# Substitutions in an antibody Fv against a bacterial methyltransferase

The target is a bacterial methylated-DNA--protein-cysteine methyltransferase: MTPETSAPPLSPMQKIWHIVALIPEGRVASYGKIADYAGLPGRARYVSRALKQAPDSLALPWHRVINSQGKISFAKDTHPFQLQMSLLRSEGVQVNQGRIALSEYEWRPDMATLVLSMPF

The starting Fv, numbered sequentially along each chain, is: VH: QVQLVQSGAEVKKPGSSVKVSCKASGGTLTLDNASWVRQAPGQGLEYLGEVLNGNDVTNYNKKFKGRVTITADKSTSTAYMELSSLRSEDTAVYYCARLDYYSLTQRELRAYWGQGTMVTVSS VL: DVVMTQSPLSLPVTLGQPASISCRSSQSLVDPGGDNLLNWFQQRPGQSPRRLIYKASNRASGVPDRFSGSGSGTDFTLKISRVEAEDVGVYYCMQGLQYPGTFGQGTKLEIK

Predicted structure:
């Protein structure tokens, strides 16, 4: 019995794009957590690759993605650092010397709600 | 089409100040992010500084530290550059620009330039 | 500051022939994501600059495909496969990784 016509399941990369798109304004998530939420535990470096390949039309909030230490990955005297810091501050996130308090700003989705929102 | 339109040419005496405006029009471009670059006659391009996210972050080339002020006014889509304590070597064309420097994604890094404003400093 | 060094500074070219412009940075322009934040701008006589190339090798919209960029790390090249009369002007490389952004000295392309 073939199933009723349905959308194909998301690729691993599309799952990452979906998760990143869900990060709320004023919240941040680490590469490792995004991988976990996408069902790809241990694949934090793959998240970076997926973001680089995202279609421009998705307008993903890449600035909300930080490392597991709560830090912006770029050096402070670089343009990417200052851009990411500026975007986060415009959303009310305190950025102190490139560090963000994960206790205050880390996105903690309800996993049941997150699973139900995934197009599988 | 997006346009950046700058204020007109200025003739200034040494020791004075100049304030150049740059207004965005057409399309959806805002000047929350604006960069300023100058070009002395017969010379190359020199970066002065920028404002990000409507003055949340301002970055100045250390060569001009203390003499340059860059601001943006969101309500009028206008950016400003003020250079104080003018010297004859400040004679140049001053460009405003919206220069995308970085995107983590594959989106195109766009660049928009004003027409330039000639500032002449002479005694 | 990152020093950007272009060569040649003057480039006379026969119409229809290729041209090549070199740019070297005093330090690597590779960001943590692996992108080379090197730009090429063209300034035609009497005009404002326009971006030709971003991230070392990506052609901006509206730029003819005879323009190409290559290189990584500290060494970069702009090539024009077949020079046309409208290509006359000054070409600048610019690094966009380290603040402040810095430009090369410029390469003046002329038809000989």
């Amino acid at each position: 019995m073939t199933p009723e016509t349905s959308a194909p399941p998301l690729s691993p990369m599309q799952k990452i794009w979906h998760i990143v798109a869900l990060i709320p304004e004023g919240r941040v998530a680490s590469y490792g957590k995004i991988a976990d939420y996408a069902g790809l535990p241990g694949r934090a470096r793959y998240v970076s690759r997926a973001l680089k390949q995202a279609p421009d039309s998705l307008a993903l909030p890449w600035h909300r993605v930080i490392n597991s230490q709560g830090k912006i990955s770029f050096a402070k005297d670089t343009h990417p650092f200052q851009l990411q810091m500026s975007l986060l501050r415009s959303e009310g996130v305190q950025v102190n010397q490139g560090r963000i308090a994960l206790s205050e700003y880390e996105w903690r989705p309800d996993m049941a709600t997150l699973v139900l929102s995934m197009p599988f | 089409q997006v346009q950046l339109v700058q204020s007109g040419a200025e003739v200034k005496k040494p020791g004075s100040s100049v304030k150049v405006s740059c207004k965005a029009s057409g399309g959806t471009l805002t000047l929350d992010n604006a960069s300023w670059v100058r070009q002395a006659p017969g010379q190359g391009l020199e970066y002065l500084g920028e404002v990000l996210n409507g003055n949340d972050v301002t970055n100045y080339n250390k060569k001009f530290k203390g003499r340059v002020t860059i601001t943006a006014d969101k309500s009028t889509s206008t950016a400003y550059m003020e250079l104080s304590s003018l010297r004859s070597e400040d004679t140049a064309v001053y460009y405003c620009a919206r220069l995308d420097y970085y995107s983590l994604t594959q989106r195109e890094l766009r660049a928009y330039w004003g027409q330039g404003t000639m500032v002449t400093v002479s005694s | 500051d990152v020093v950007m060094t272009q060569s040649p500074l003057s480039l006379p070219v026969t119409l229809g022939q290729p041209a090549s412009i070199s740019c070297r940075s005093s330090q690597s322009l590779v960001d943590p994501g692996g992108d080379n934040l090197l730009n090429w701008f063209q300034q035609r006589p009497g005009q404002s600059p326009r971006r030709l190339i971003y991230k070392a090798s990506n052609r901006a919209s509206g730029v003819p495909d005879r323009f190409s960029g290559s290189g990584s790390g500290t060494d970069f090249t702009l090539k024009i496969s077949r020079v046309e009369a409208e290509d006359v002007g000054v070409y600048y490389c610019m690094q966009g990784l380290q603040y402040p952004g810095t430009f090369g000295q410029g390469t003046k392309l002329e038809i000989k």

Every structure and outcome here is a computed prediction, not a measurement.

1. VL Tyr99Arg replaces a CDR-L3 tyrosine that rests against target His79 and makes a backbone-to-backbone hydrogen bond with target Asp77. What follows for binding is a predicted impairment, so the starting design remains the incumbent. The variant has no reliable pose, but a flexible, charged chain may be a poor stand-in for a ring against histidine.

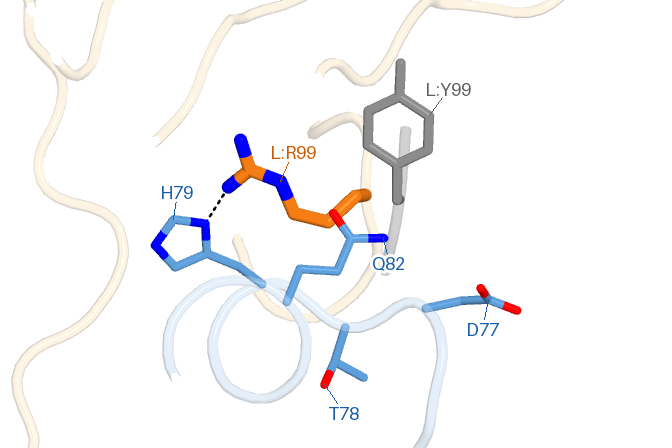
VL Tyr99Arg is shown with the old side chain gray, the new one orange, and target Asp77, Thr78, His79 and Gln82 blue. Only one of the repeated predictions is pictured each time, with dashes for its possible hydrogen bonds; the text goes by what most predictions agree on, which may be fewer bonds.

2. VL Gln98Arg changes the neighbouring glutamine, which only grazes target Asp77, Thr78 and His79. In short, better binding is predicted, and this variant becomes the incumbent. The arginine lies against target Thr78, and VL Leu37 gains contact with target Pro80. The benefit may owe as much to nearby loops settling as to the arginine itself.

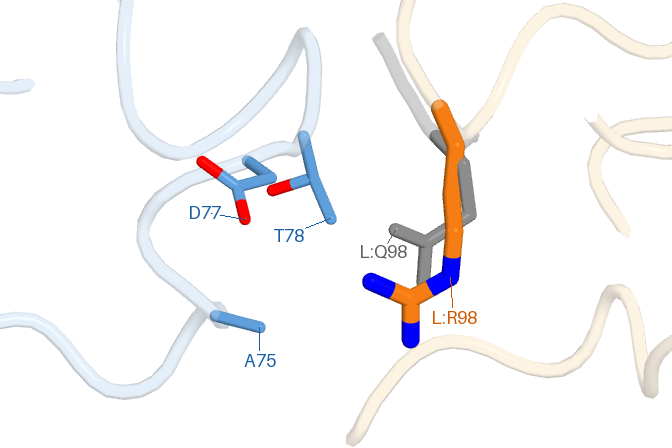
VL Gln98Arg is shown with target Ala75, Asp77 and Thr78.

3. VL Leu97Asn alters a CDR-L3 leucine that sits against target Thr78 and Pro80 while its backbone bonds to that of target His79. For this variant, predicted binding strength shrinks, and the leucine stays. No dependable pose emerges, though a polar amide plausibly suits the nonpolar proline ring less well.

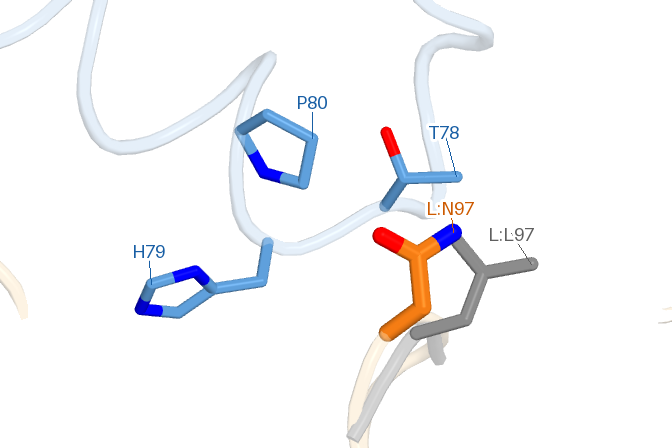
VL Leu97Asn is shown with target Thr78, His79 and Pro80.

4. VH Asn53Gln and VL Leu97Gln come together. The CDR-H2 asparagine touches target Ser86, and the leucine meets target Thr78, His79 and Pro80. The variant shows greatly reduced predicted binding and is dropped. Its pose is uncertain. Another amide at VL 97 is a reasonable suspect, but the two effects cannot be separated.

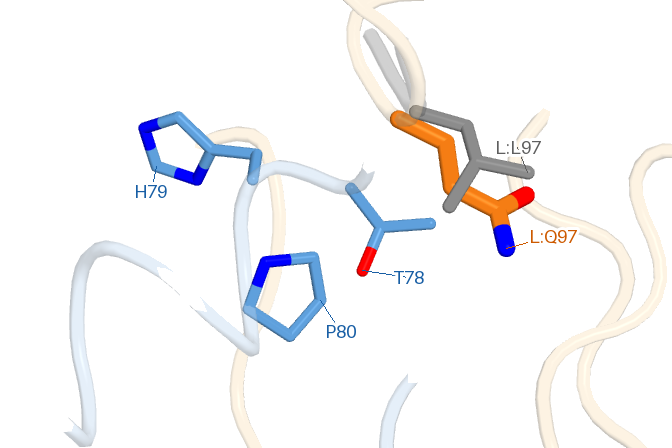
VL Leu97Gln is shown with target Thr78, His79 and Pro80.

5. VH Arg107Tyr and VL Pro32Trp replace a CDR-H3 arginine touching target Asp56 and a CDR-L1 proline touching target Phe74. Predicted affinity worsens sharply, and neither is kept. The binder cannot be placed with confidence. Either bulky ring might crowd the interface, and losing proline might loosen its loop.

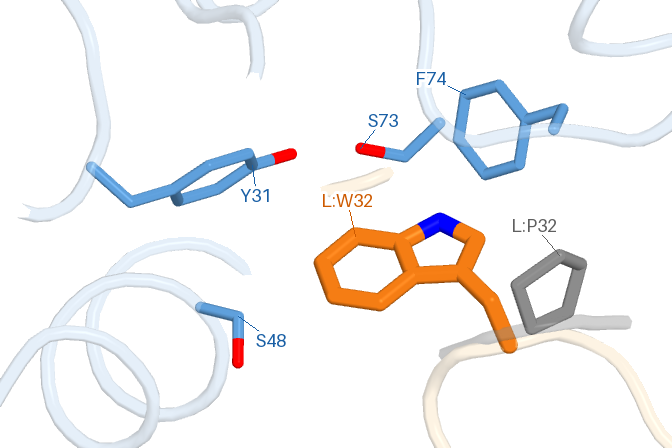
VL Pro32Trp is shown with target Tyr31, Ser48, Ser73 and Phe74.

6. VL Arg98Lys exchanges the arginine lying on target Thr78 for another positive residue. The variant is predicted to be neither stronger nor weaker than the incumbent, so arginine stays. Lysine keeps that contact and forms a salt bridge with target Asp77. VH Asp56 also pairs with target Arg89, while VL Gly96 loses its backbone hydrogen bond to target His79. Added salt bridges need not help, perhaps because charged groups must shed water to form them.

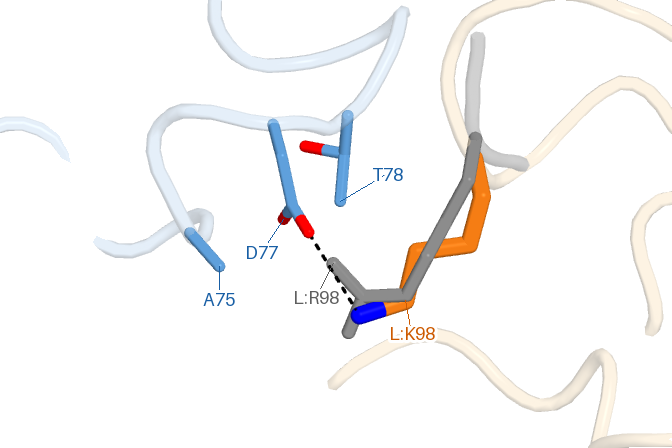
VL Arg98Lys is shown with target Ala75, Asp77 and Thr78.

7. VL Gly96His adds a ring to a CDR-L3 position whose backbone hydrogen-bonds to target His79. The predicted consequence is impaired binding, and glycine stays. The new histidine leans on target His79 in place of that bond. CDR-H3 gains hydrogen bonds through VH Ser103 and Leu104, but VH Tyr101, Tyr102 and Gln106 lose their packing against target His79, Trp62 and Gln53, respectively. Bulk here seems to disturb the neighbouring loop.

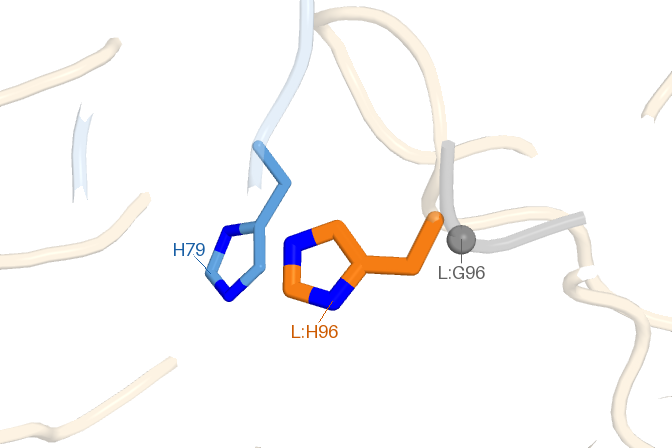
VL Gly96His is shown with target His79.

8. VL Gly33Phe adds a ring to a CDR-L1 position whose backbone hydrogen-bonds to target Lys52. In short, far better binding is expected, and this is the new incumbent. The bond survives, and the phenylalanine nestles against target Tyr31, Ser48, Ser73 and Phe74. Elsewhere, VH Ser103 gains a hydrogen bond to target Trp62, and VL Gly96 loses its bond to target His79. The gain probably comes from covering a partly aromatic patch that glycine cannot reach.

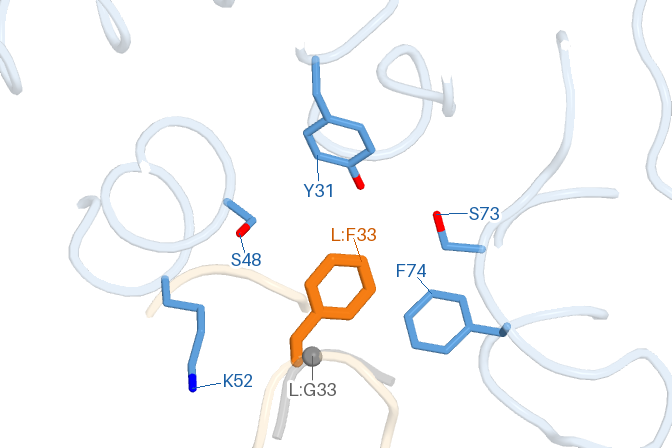
VL Gly33Phe is shown with target Tyr31, Ser48, Lys52, Ser73 and Phe74.

9. VH Tyr102Met replaces a CDR-H3 tyrosine set among target Trp62, Phe74 and Pro80. Computed binding strength falls steeply, and tyrosine stays. Methionine still reaches target Phe74 and Pro80 but misses Trp62, which also loses its hydrogen bond with VH Ser103. New CDR-H2 hydrogen bonds to target Ser86 do not compensate. A broad ring probably spans this hydrophobic surface better than a slender chain.

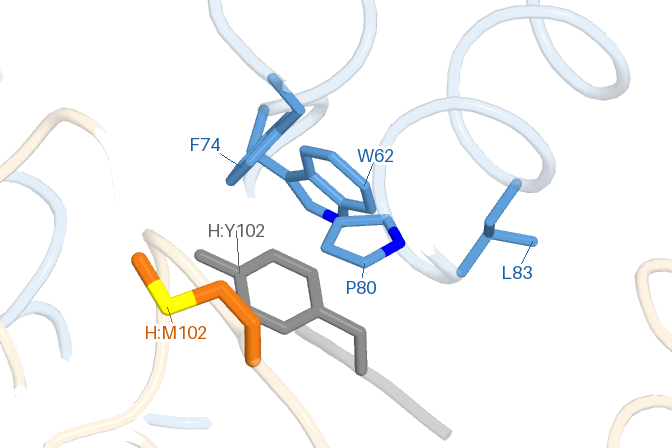
VH Tyr102Met is shown with target Trp62, Phe74, Pro80 and Leu83.

10. VL Gly101Leu enlarges a CDR-L3 residue that only brushes target His79. The variant shows improved predicted binding and becomes the incumbent. Leucine also scarcely reaches that histidine, but VH Leu52 now rests against it. The effect appears indirect, perhaps through firmer support of the binding loops.

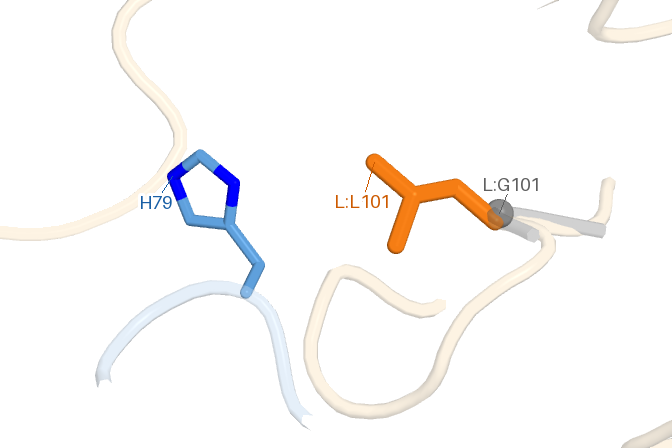
VL Gly101Leu is shown with target His79.

11. VL Arg98His replaces an arginine that, in this incumbent, forms a salt bridge with target Asp77 and touches target Thr78. Predicted affinity is about maintained, and arginine stays. Histidine makes only glancing contact with either residue, which suggests that the salt bridge contributes little.

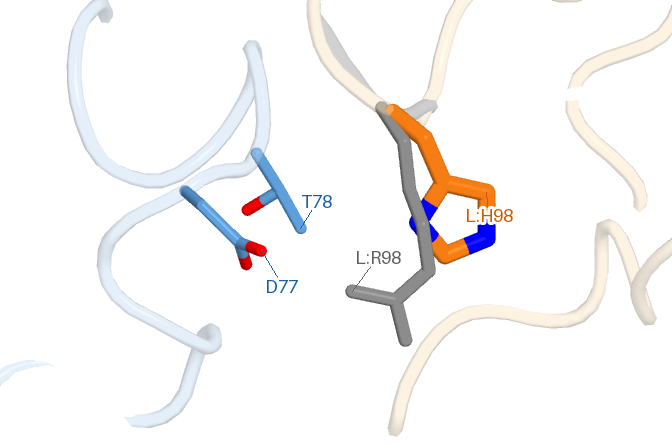
VL Arg98His is shown with target Asp77 and Thr78.

12. VH Tyr102Trp comes with VL Asp35Gln. The tyrosine contacts target Trp62, Phe74, Pro80 and Leu83, while the CDR-L1 aspartate forms a salt bridge with target Lys52. Against the incumbent, the variant is the weaker predicted binder and is dropped. Tryptophan keeps the tyrosine's partners, but glutamine hardly reaches the lysine. Among other shifts, VH Ser103 loses its bond to target Trp62. The missing charge may be responsible, though the larger ring cannot be ruled out.

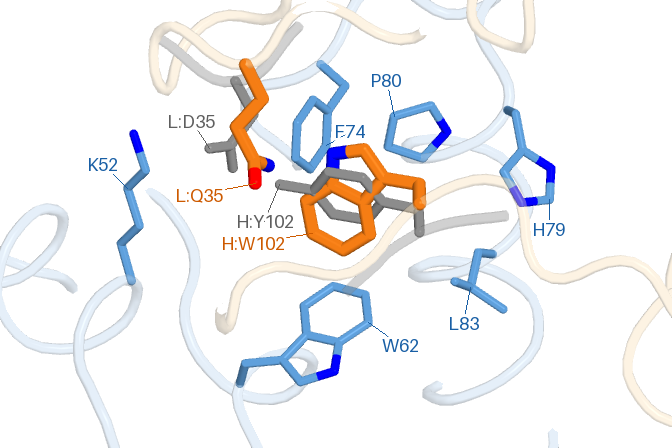
VH Tyr102Trp and VL Asp35Gln are shown with target Lys52, Trp62, Phe74, His79, Pro80 and Leu83.

13. VH Gln106Thr changes a CDR-H3 glutamine that lies against target Gln53 and bonds backbone to backbone with target Ala54. What follows is a severe predicted impairment of binding, so the incumbent stands. Threonine makes no lasting target contact, and VH Leu104 comes away from target Lys52. The short, branched side chain may fail to keep this stretch of loop against the target.

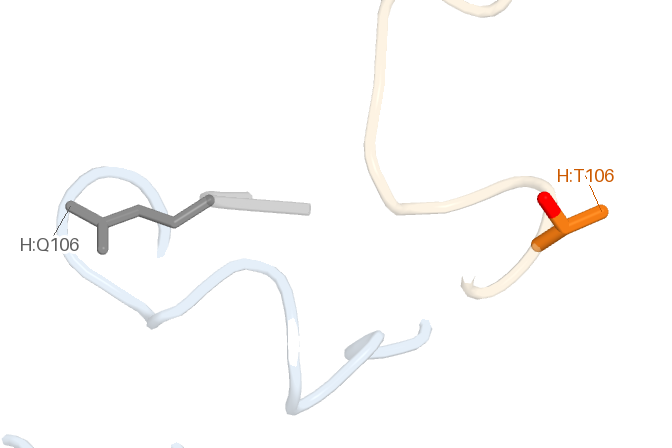
VH Gln106Thr is shown with the old binder overlaid on the new pose.

14. VL Asp31Tyr replaces a CDR-L1 aspartate that touches target Phe74. In short, worse binding is predicted, and aspartate stays. Tyrosine contacts target Phe74, Thr78 and Pro80 and hydrogen-bonds to target Thr78 and the backbone of target Ala75. However, VL Phe33 loses target Tyr31 and Ser73, and VH Leu104 loses target Lys52. The new ring apparently earns its contacts at the expense of more valuable ones.

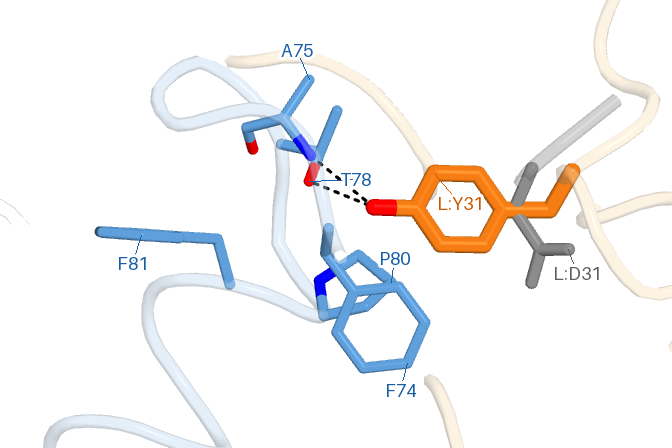
VL Asp31Tyr is shown with target Phe74, Ala75, Thr78, Pro80 and Phe81.

15. VH Tyr101Leu and VH Gln106Pro both alter CDR-H3, where the tyrosine touches target His79 and the glutamine engages target Gln53 and Ala54. Predicted binding strength grows, and both substitutions enter the incumbent. Leucine keeps the histidine contact. Proline gives up the backbone hydrogen bond but fits along target Lys52, Gln53 and Ala54. Its rigid ring may hold a loop shape that threonine does not, although neither substitution is tested alone.

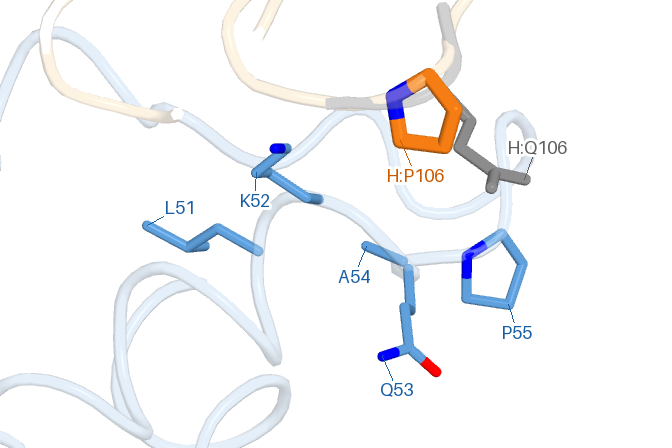
VH Gln106Pro is shown with target Leu51, Lys52, Gln53, Ala54 and Pro55.

16. VL Gly96Ser changes a glycine that now only skims target His79 and Pro80. The variant shows essentially unchanged predicted binding, and glycine stays. Serine is similarly peripheral to both residues. Taken with variant 7, this suggests room for a small side chain but not for a ring.

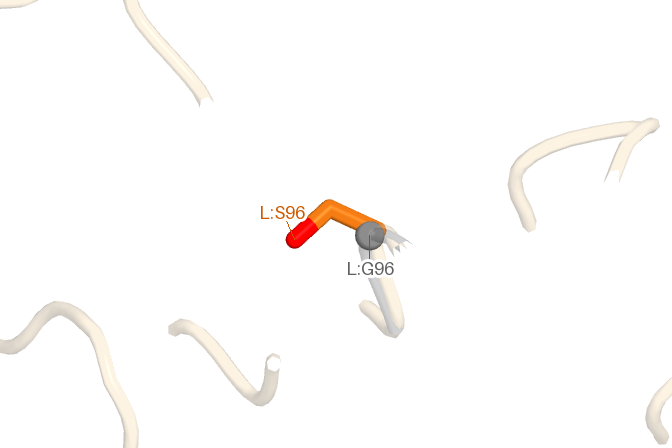
VL Gly96Ser is shown, with no target residue near enough to draw.

The best design overall is variant 15, which carries VH Tyr101Leu and Gln106Pro with VL Gly33Phe, Gln98Arg and Gly101Leu. It is predicted to bind far better than the start, and its interface is modelled with confidence.

Its sequence is: VH: QVQLVQSGAEVKKPGSSVKVSCKASGGTLTLDNASWVRQAPGQGLEYLGEVLNGNDVTNYNKKFKGRVTITADKSTSTAYMELSSLRSEDTAVYYCARLDLYSLTPRELRAYWGQGTMVTVSS VL: DVVMTQSPLSLPVTLGQPASISCRSSQSLVDPFGDNLLNWFQQRPGQSPRRLIYKASNRASGVPDRFSGSGSGTDFTLKISRVEAEDVGVYYCMQGLRYPLTFGQGTKLEIK

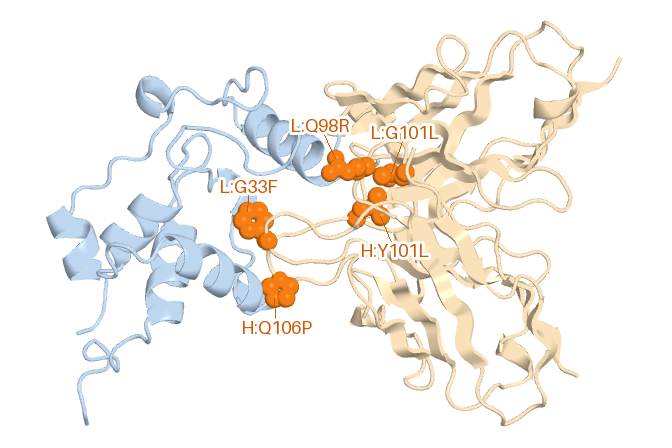
The final complex is shown with the target pale blue, the binder pale orange, and side chains that differ from the start as orange spheres.

The predictions favor aromatic side chains on the surfaces around target Phe74: phenylalanine at VL 33, reaching toward target Tyr31, and tyrosine at VH 102, spanning target Trp62, Pro80 and Leu83. Along target Asp77 to Pro80, they favor leucine at VL 97 and tyrosine at VL 99, each combining packing with backbone hydrogen bonding. VH Glu50, Leu52 and Leu101 surround target His79, and leucine at VL 101 seems to help indirectly. VL 98 accepts arginine, lysine or histidine, and arginine outperforms glutamine.

Around target Lys52, the favored arrangement has a negative charge at VL 35 and nonpolar packing from VH Leu104 and Pro106, the proline having been tested only alongside VH Leu101. The predictions argue against amides at VL 97, arginine at VL 99, methionine at VH 102, threonine at VH 106, and the pairing of VH Tyr107 with VL Trp32. They also disfavor rings at VL 31 and VL 96, where added bulk appears to unseat neighbours that already fit the target.